The binder covered a mostly helical surface on its target, an ArsR family transcriptional regulator from Microbacteriaceae. Aromatic and aliphatic side chains made up much of this surface, with acidic residues and arginines scattered among them.

The target sequence was: MEIAESGNKAYVSASASFSALADPVRIRILERLRGADATVSDLAGDLGVSLPSMSKHLNVLQKAGFVTRHVEAQTRRCSLDPDGFARLAEWSRRFESLWMGRLDRLDAVLRAEDEDAGA

The starting design, a 65-residue minibinder, was: SIISELKFPKSFLKAQIALLKRAKDFLSSSKSEKSKKAAKIVEKEIKRQKKFLKKVEYLLEKLES

Predicted starting complex, target first:
């Protein structure tokens, strides 16, 4: 009964990463954290967003791996997590690998047709 | 059709490159070694995706002409 915990806890899909960054408010959160770490209260005040709404945005960003939270001097602070951006880059490589072989084959066919037409 | 199959990768790559460029900007303002490493990974991938996009665009132009 204790087996199994989930591989799902560690799983962060590239689709979730893309979706997390599609919201303009979440982009503003990341821009604000680029300058300095901040509390949820600081972020809510700076962006003019309610505390409940800010907490929901930060949960999405944290689950996607773009933000971490940590306790420092009894204050909970949010920071950018660069690892989420590296995972986004990994997703783009997976997309490329799905298509590259097919595109290379098509390219070779079209180049051969151009050479025949030019001759 | 092959033309319709190529339109999805084209629009997806454009959106993906725009997102990667924003990610690079976020990472470049940080002094941490972790952010510097991530920025290099992201920059390398932007270059790869731009080459890939150019290939998709070339094939679409050939097929649509």
């Amino acid at each position: 009964m204790e087996i199994a915990e989930s591989g799902n806890k560690a799983y962060v899909s590239a689709s979730a990463s893309f979706s997390a960054l599609a919201d303009p408010v979440r982009i503003r959160i990341l821009e604000r954290l680029r300058g300095a770490d901040a509390t949820v209260s600081d972020l809510a005040g700076d962006l003019g967003v309610s505390l409940p709404s800010m907490s929901k945005h930060l949960n999405v960003l944290q689950k996607a791996g773009f933000v971490t939270r940590h306790v420092e001097a009894q204050t909970r602070r949010c920071s950018l997590d660069p690892d989420g951006f590296a995972r986004l880059a990994e997703w783009s490589r997976r997309f490329e690998s799905l298509w590259m072989g097919r595109l290379d084959r098509l390219d070779a066919v079209l180049r051969a047709e151009d050479e025949d037409a030019g001759a | 059709s092959i033309i319709s199959e190529l339109k999805f990768p084209k629009s997806f790559l454009k959106a993906q490159i725009a997102l990667l460029k924003r990610a690079k900007d976020f990472l470049s303002s940080s002094k941490s070694e972790k952010s510097k490493k991530a920025a290099k990974i992201v920059e390398k991938e932007i270059k790869r995706q731009k080459k890939f996009l150019k290939k998709v665009e070339y094939l679409l132009e050939k097929l649509e002409s």

Every structure and every effect on binding described here came from computation, not experiment.

The binder met the target with two helices. Helix 1 lay against target residues including F18, L30, F85 and F95, while helix 2 followed the target from P82 to D114. Each trial made one or two swaps in the working design, meaning the best design up to that point, and was judged against it.

Trial 1 made the swap K21E, and the variant looked, in the prediction, like neither a better nor a worse binder than the starting design. This helix 1 position had no stable contact with the target as either lysine or glutamate, which probably explained why reversing its charge mattered so little. K21 stayed.

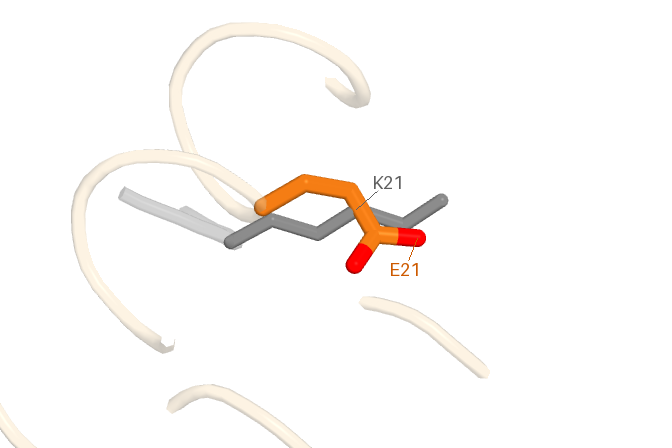
The K21E swap, with the old side chain in gray and the new one in orange; target residues, blue in close-ups, were too distant to be drawn here. Here and below, any dashes link polar atoms that lie close in one sampled model; some don't hold up in repeat predictions, and the text doesn't count them.

Trial 2 made L63I, for which binding was expected to be on par with the working design's. Near the end of helix 2, leucine and isoleucine both rested against target L110. That contact apparently tolerated either branching pattern, and the leucine was retained.

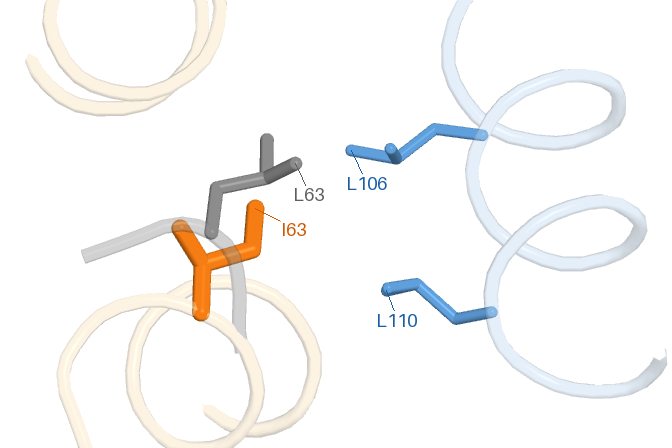
The L63I swap beside target L106 and L110.

In trial 3, A15M seemed inconsequential for predicted binding. The alanine, on helix 1, only grazed target F18, and the longer methionine found no lasting partner. Added hydrophobic bulk generally helps only if it has somewhere to settle, and this swap was dropped.

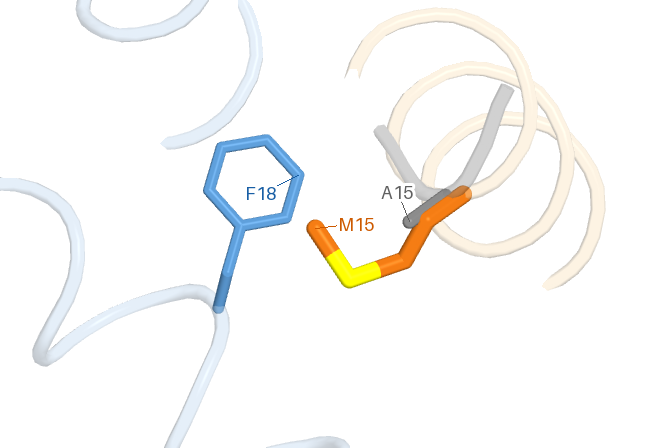
The A15M swap with target F18.

After L20M and F52W, made together in trial 4, the predicted affinity for the target was lower. Binder L20, on helix 1, had sat against target L88 and A89, and binder F52, on helix 2, against target F95, E96, W99, M100 and L103. The variant could not be placed reliably, so its contacts were unknown. Tryptophan may have been too bulky, or methionine too flexible, but the trial could not separate the two, and neither was kept.

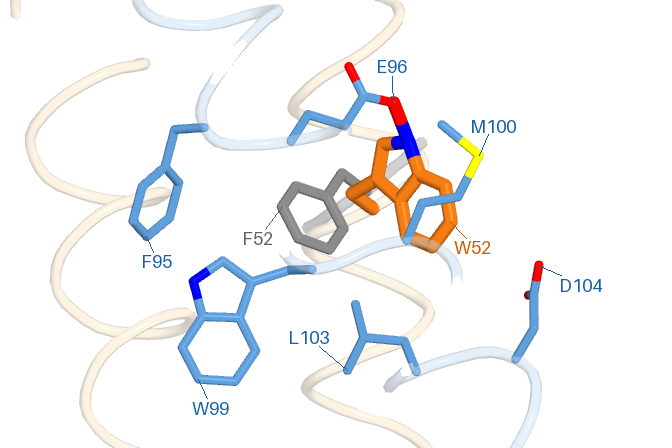
The F52W swap among target F95, E96, W99, M100, L103 and D104.

The I2Q variant of trial 5 looked, as modelled, like an equal of the working design. At the start of helix 1, isoleucine had leaned on target L106, which the polar glutamine hardly reached. That contact therefore appeared to contribute little, and the working design was unchanged.

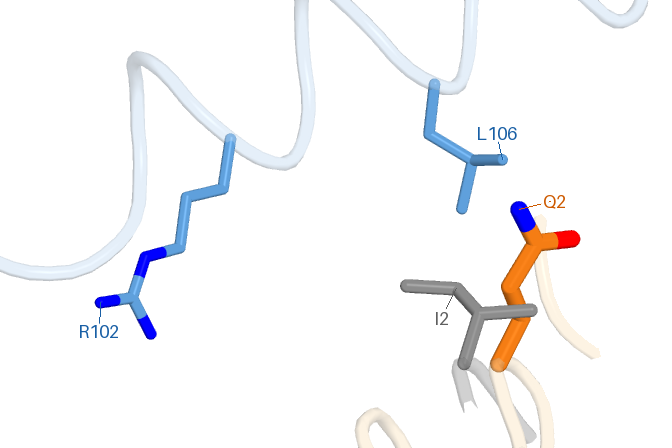
The I2Q swap near target R102 and L106.

For A23G, in trial 6, binding was expected to be stronger than the working design's. The helix 1 alanine had pressed against target F85, whereas glycine only brushed it, and binder K34 gained packing against target D83. Glycine usually costs a helix some stability, and these contacts did not clearly explain the gain. Perhaps losing the methyl group let the binder settle differently. A23G was carried forward.

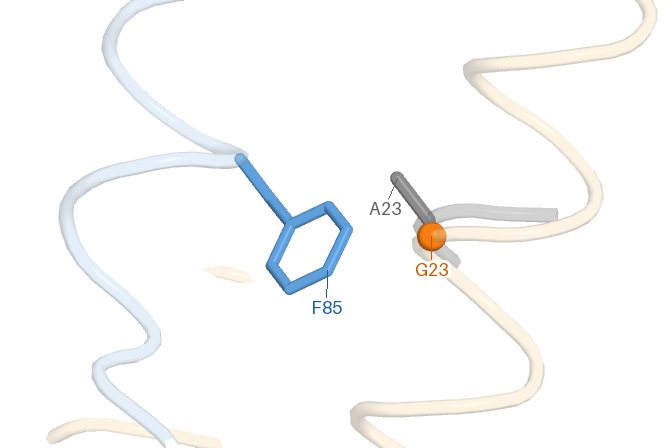
The A23G swap next to target F85.

Trial 7 paired F52I with K55L, and together they seemed strongly unfavorable to predicted binding. On helix 2, F52 had contacted target E96, W99, M100 and L103, while K55 had formed a salt bridge with target D104 and touched target D107. No trustworthy arrangement emerged for the variant. Leucine could not replace that salt bridge, and isoleucine, which branches close to the backbone, may have fitted poorly. Either could have been responsible, and both were discarded.

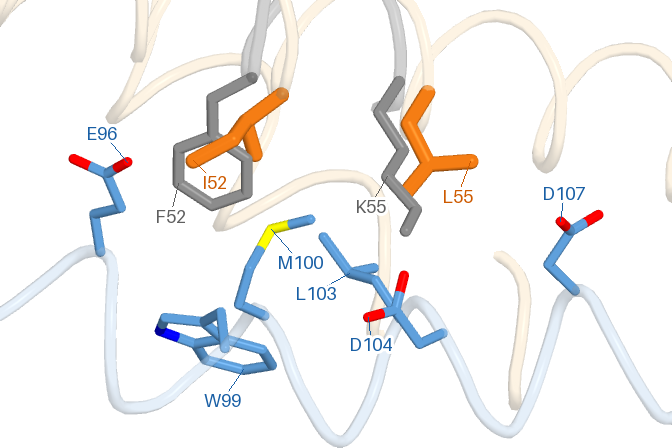
The F52I and K55L swaps with target E96, W99, M100, L103, D104 and D107.

After L27Y, in trial 8, the computed affinity was far lower. This helix 1 leucine had nestled against target P82 and F85, and with tyrosine the binder's placement became uncertain. A plausible reading was that the site could not accommodate a larger, rigid ring tipped with a hydroxyl. L27 stayed.

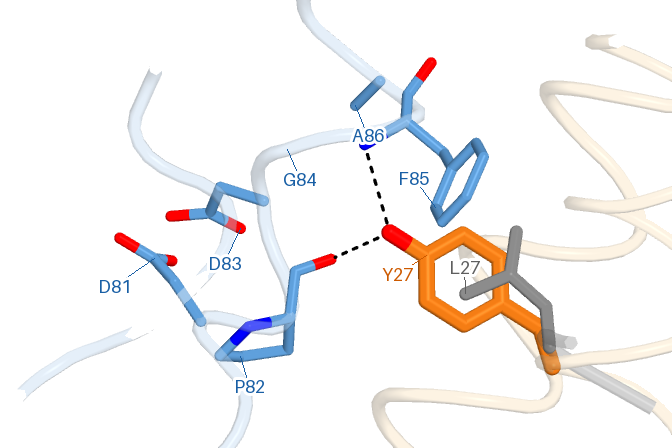
The L27Y swap beside the target stretch from D81 to A86.

The F26H variant of trial 9 looked like a far worse binder than the working design in the prediction. F26, on helix 1, had lain against target L30, E31, R34 and F85, and the variant gave no dependable pose for comparison. Histidine kept a ring but added polar nitrogens, probably a poor match for the greasy target residues L30 and F85. It was set aside.

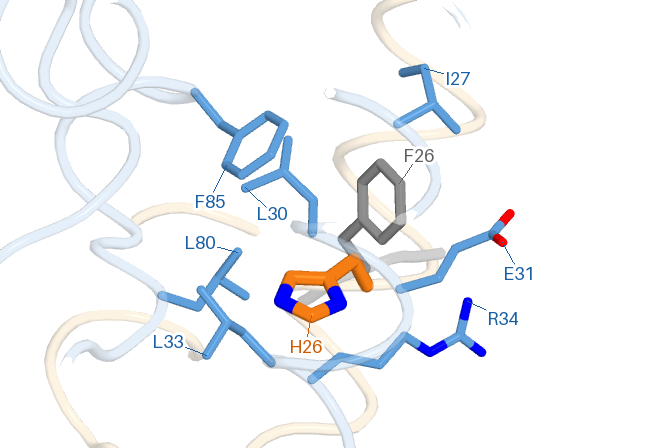
The F26H variant laid onto the earlier design's pose, with target I27, L30, E31, L33, R34, L80 and F85.

Trial 10 made F26I, for which binding was expected to be stronger than the working design's. Isoleucine kept target L30, E31 and F85 as neighbors and exchanged target R34 for L80. Elsewhere, binder Q16 lost contact with target W91. Read alongside the histidine result, this suggested that the site rewarded nonpolar character and had no need of a ring. F26I joined A23G in the working design.

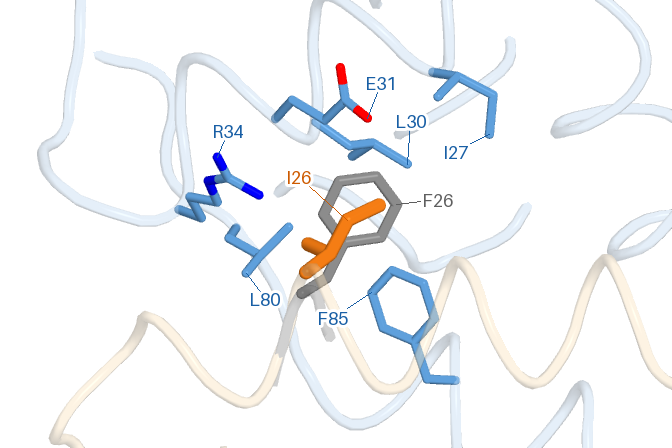
The F26I swap among target I27, L30, E31, R34, L80 and F85.

In trial 11, Q49L seemed to make no real difference to predicted binding. The helix 2 glutamine had touched target S92 and hydrogen-bonded to its backbone. Leucine gave up that bond but lay against target S92 and E96. Meanwhile, binder Q16 regained target W91 and hydrogen-bonded to target S92, and binder I26 lost target F85. The gains and losses may have cancelled, and Q49 was retained.

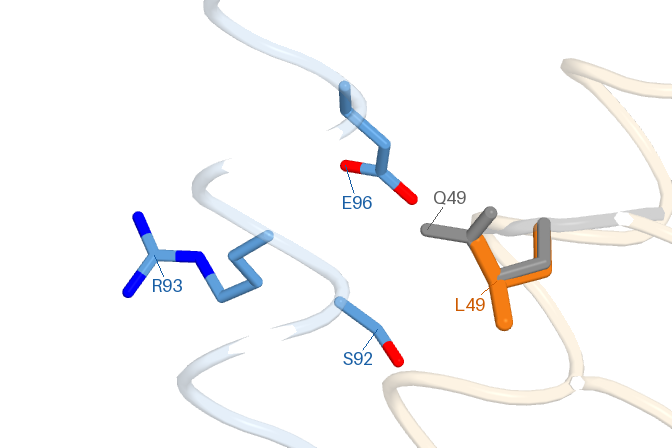
The Q49L swap with target S92, R93 and E96.

After E45Q and F52L, both on helix 2 in trial 12, the predicted affinity was far higher. Binder E45 had contacted target A89 and R93, hydrogen-bonding to the latter's backbone, but had held its negative charge near target E96. Neutral glutamine hydrogen-bonded to E96 instead and rested against target A89, S92 and R93. Binder L52 touched the same residues as phenylalanine had: target F95, E96, W99, M100 and L103.

Elsewhere, binder R48 gained packing against target E96, binder V56 reached target L103, and binder Q16 shifted its packing from target S92 to F95. Turning a repulsion into a hydrogen bond was an attractive explanation, but neither swap was tested alone, so the credit belonged to the pair. Both were carried forward.

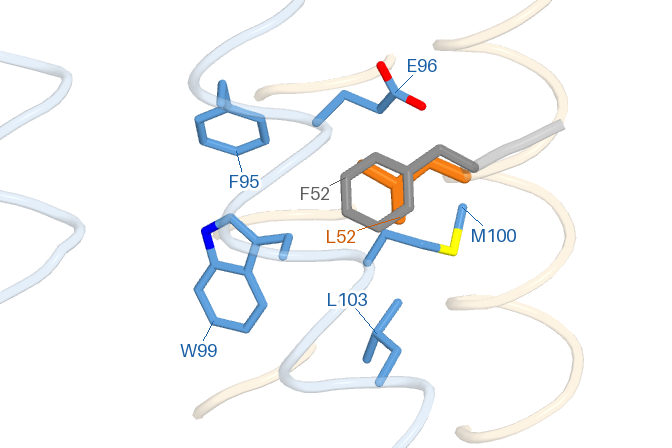
The F52L swap among target F95, E96, W99, M100 and L103.

The L19G variant of trial 13 looked, as modelled, like a better binder than the working design. The helix 1 leucine had sat against target F18 and L21, which glycine scarcely reached. Its neighbors rearranged: binder F12 gained target S15, binder L20 moved from target L88 to F18, and binder R22 traded a salt bridge with target E31 for a hydrogen bond to the backbone of target L21. Binder K34 also lost a salt bridge with target D81. Removing the side chain may have let the helix approach more closely, outweighing those losses. L19G was kept.

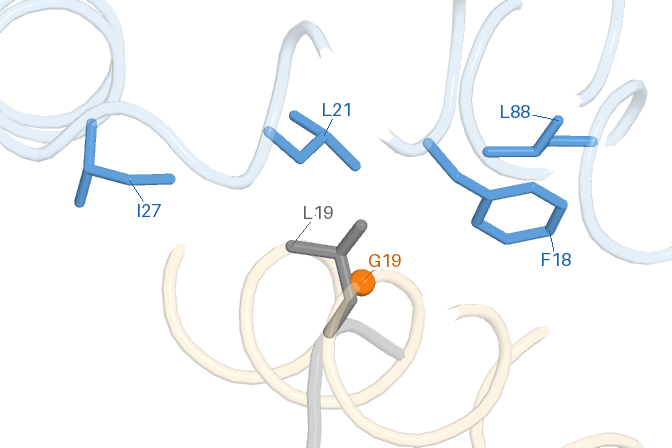
The L19G swap with target F18, L21, I27 and L88.

For R22K, in trial 14, binding was expected to match the working design's. Lysine preserved this helix 1 position's positive charge and its contact with target I27, but lost the hydrogen bond to the backbone of target L21. That bond thus appeared dispensable, though with no gain from the swap, R22 stayed.

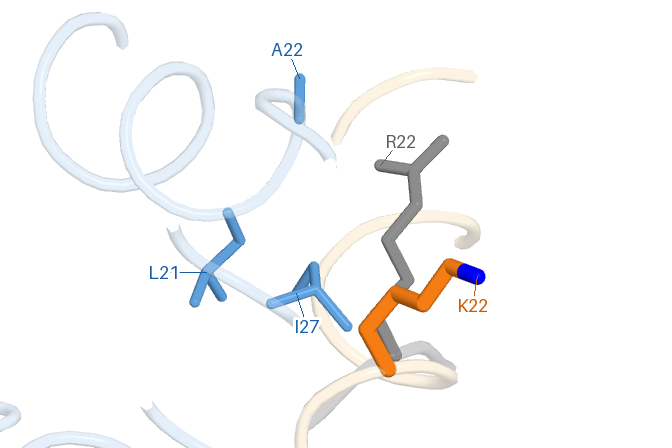
The R22K swap near target L21, A22 and I27.

In trial 15, L52K seemed highly unfavorable to predicted binding. Leucine had contacted target F95, E96, W99 and M100, whereas lysine kept only E96 and M100, losing the aromatic partners. Binder F12 also came away from target S15, F18 and W91. New hydrogen bonds from binder Q45 and Q49 to target S92, and contact between binder R48 and target R93, evidently did not compensate. A charge was probably ill suited to this largely hydrophobic patch, even with target E96 nearby, and L52 was retained.

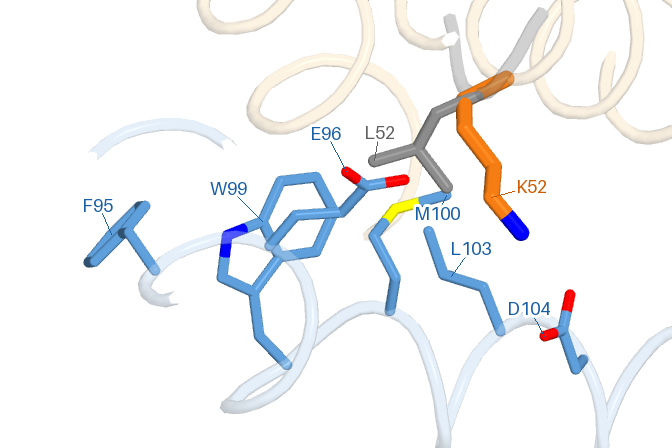
The L52K swap among target F95, E96, W99, M100, L103 and D104.

After K34W, in trial 16, the computed affinity was about the same. Early in helix 2, lysine had touched target P82 and formed a salt bridge with target D83. Tryptophan lay against both and hydrogen-bonded to D83. One kind of interaction apparently stood in for another, and the swap was not adopted.

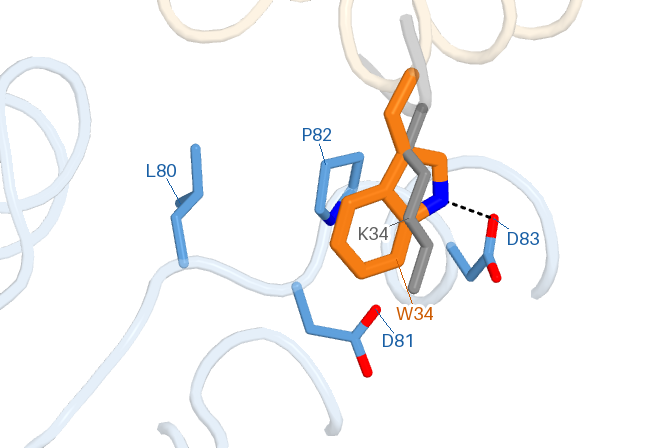
The K34W swap beside target L80, D81, P82 and D83.

The best design overall was the one reached in trial 13, carrying L19G, A23G, F26I, E45Q and F52L. It was predicted to bind far better than the starting design, and its interface was modelled with confidence.

Its sequence was: SIISELKFPKSFLKAQIAGLKRGKDILSSSKSEKSKKAAKIVEKQIKRQKKLLKKVEYLLEKLES

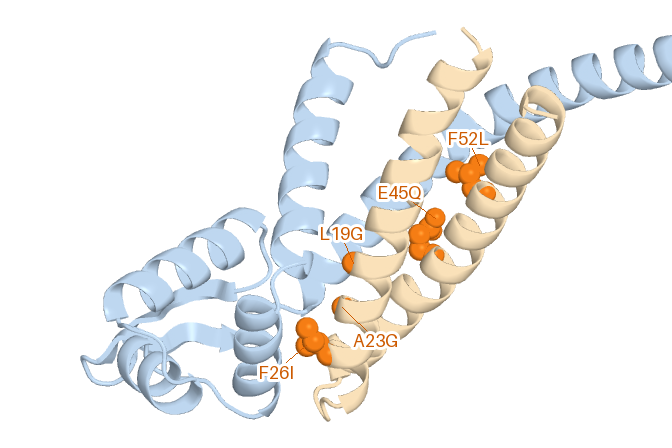
The whole final complex, with the target in pale blue, the binder in pale orange and the side chains that differed from the start as orange spheres.

Taken together, the predictions favored medium-sized aliphatic side chains at the binder positions that appeared to carry the interface: isoleucine at 26 against target L30 and L80, leucine at 27 against target P82 and F85, and leucine at 52 against target F95, W99 and M100. They preferred glycine at binder positions 19 and 23, facing target F18 and F85 respectively. Along the target's acidic stretch, the favored design offered neutral Q45 to target E96 and positive K55 to target D104 and D107, although the evidence for Q45 and K55, and for leucine over phenylalanine at 52, came only from paired swaps. Binder positions 2, 15, 21, 22, 34, 49 and 63 were indifferent to the swaps tried.

The predictions argued against histidine at binder position 26, tyrosine at 27 and lysine at 52, and against combining L20M with F52W or F52I with K55L. What they favored was compact, nonpolar packing on the target's hydrophobic patches, with neutral polar or positive partners for its acidic residues.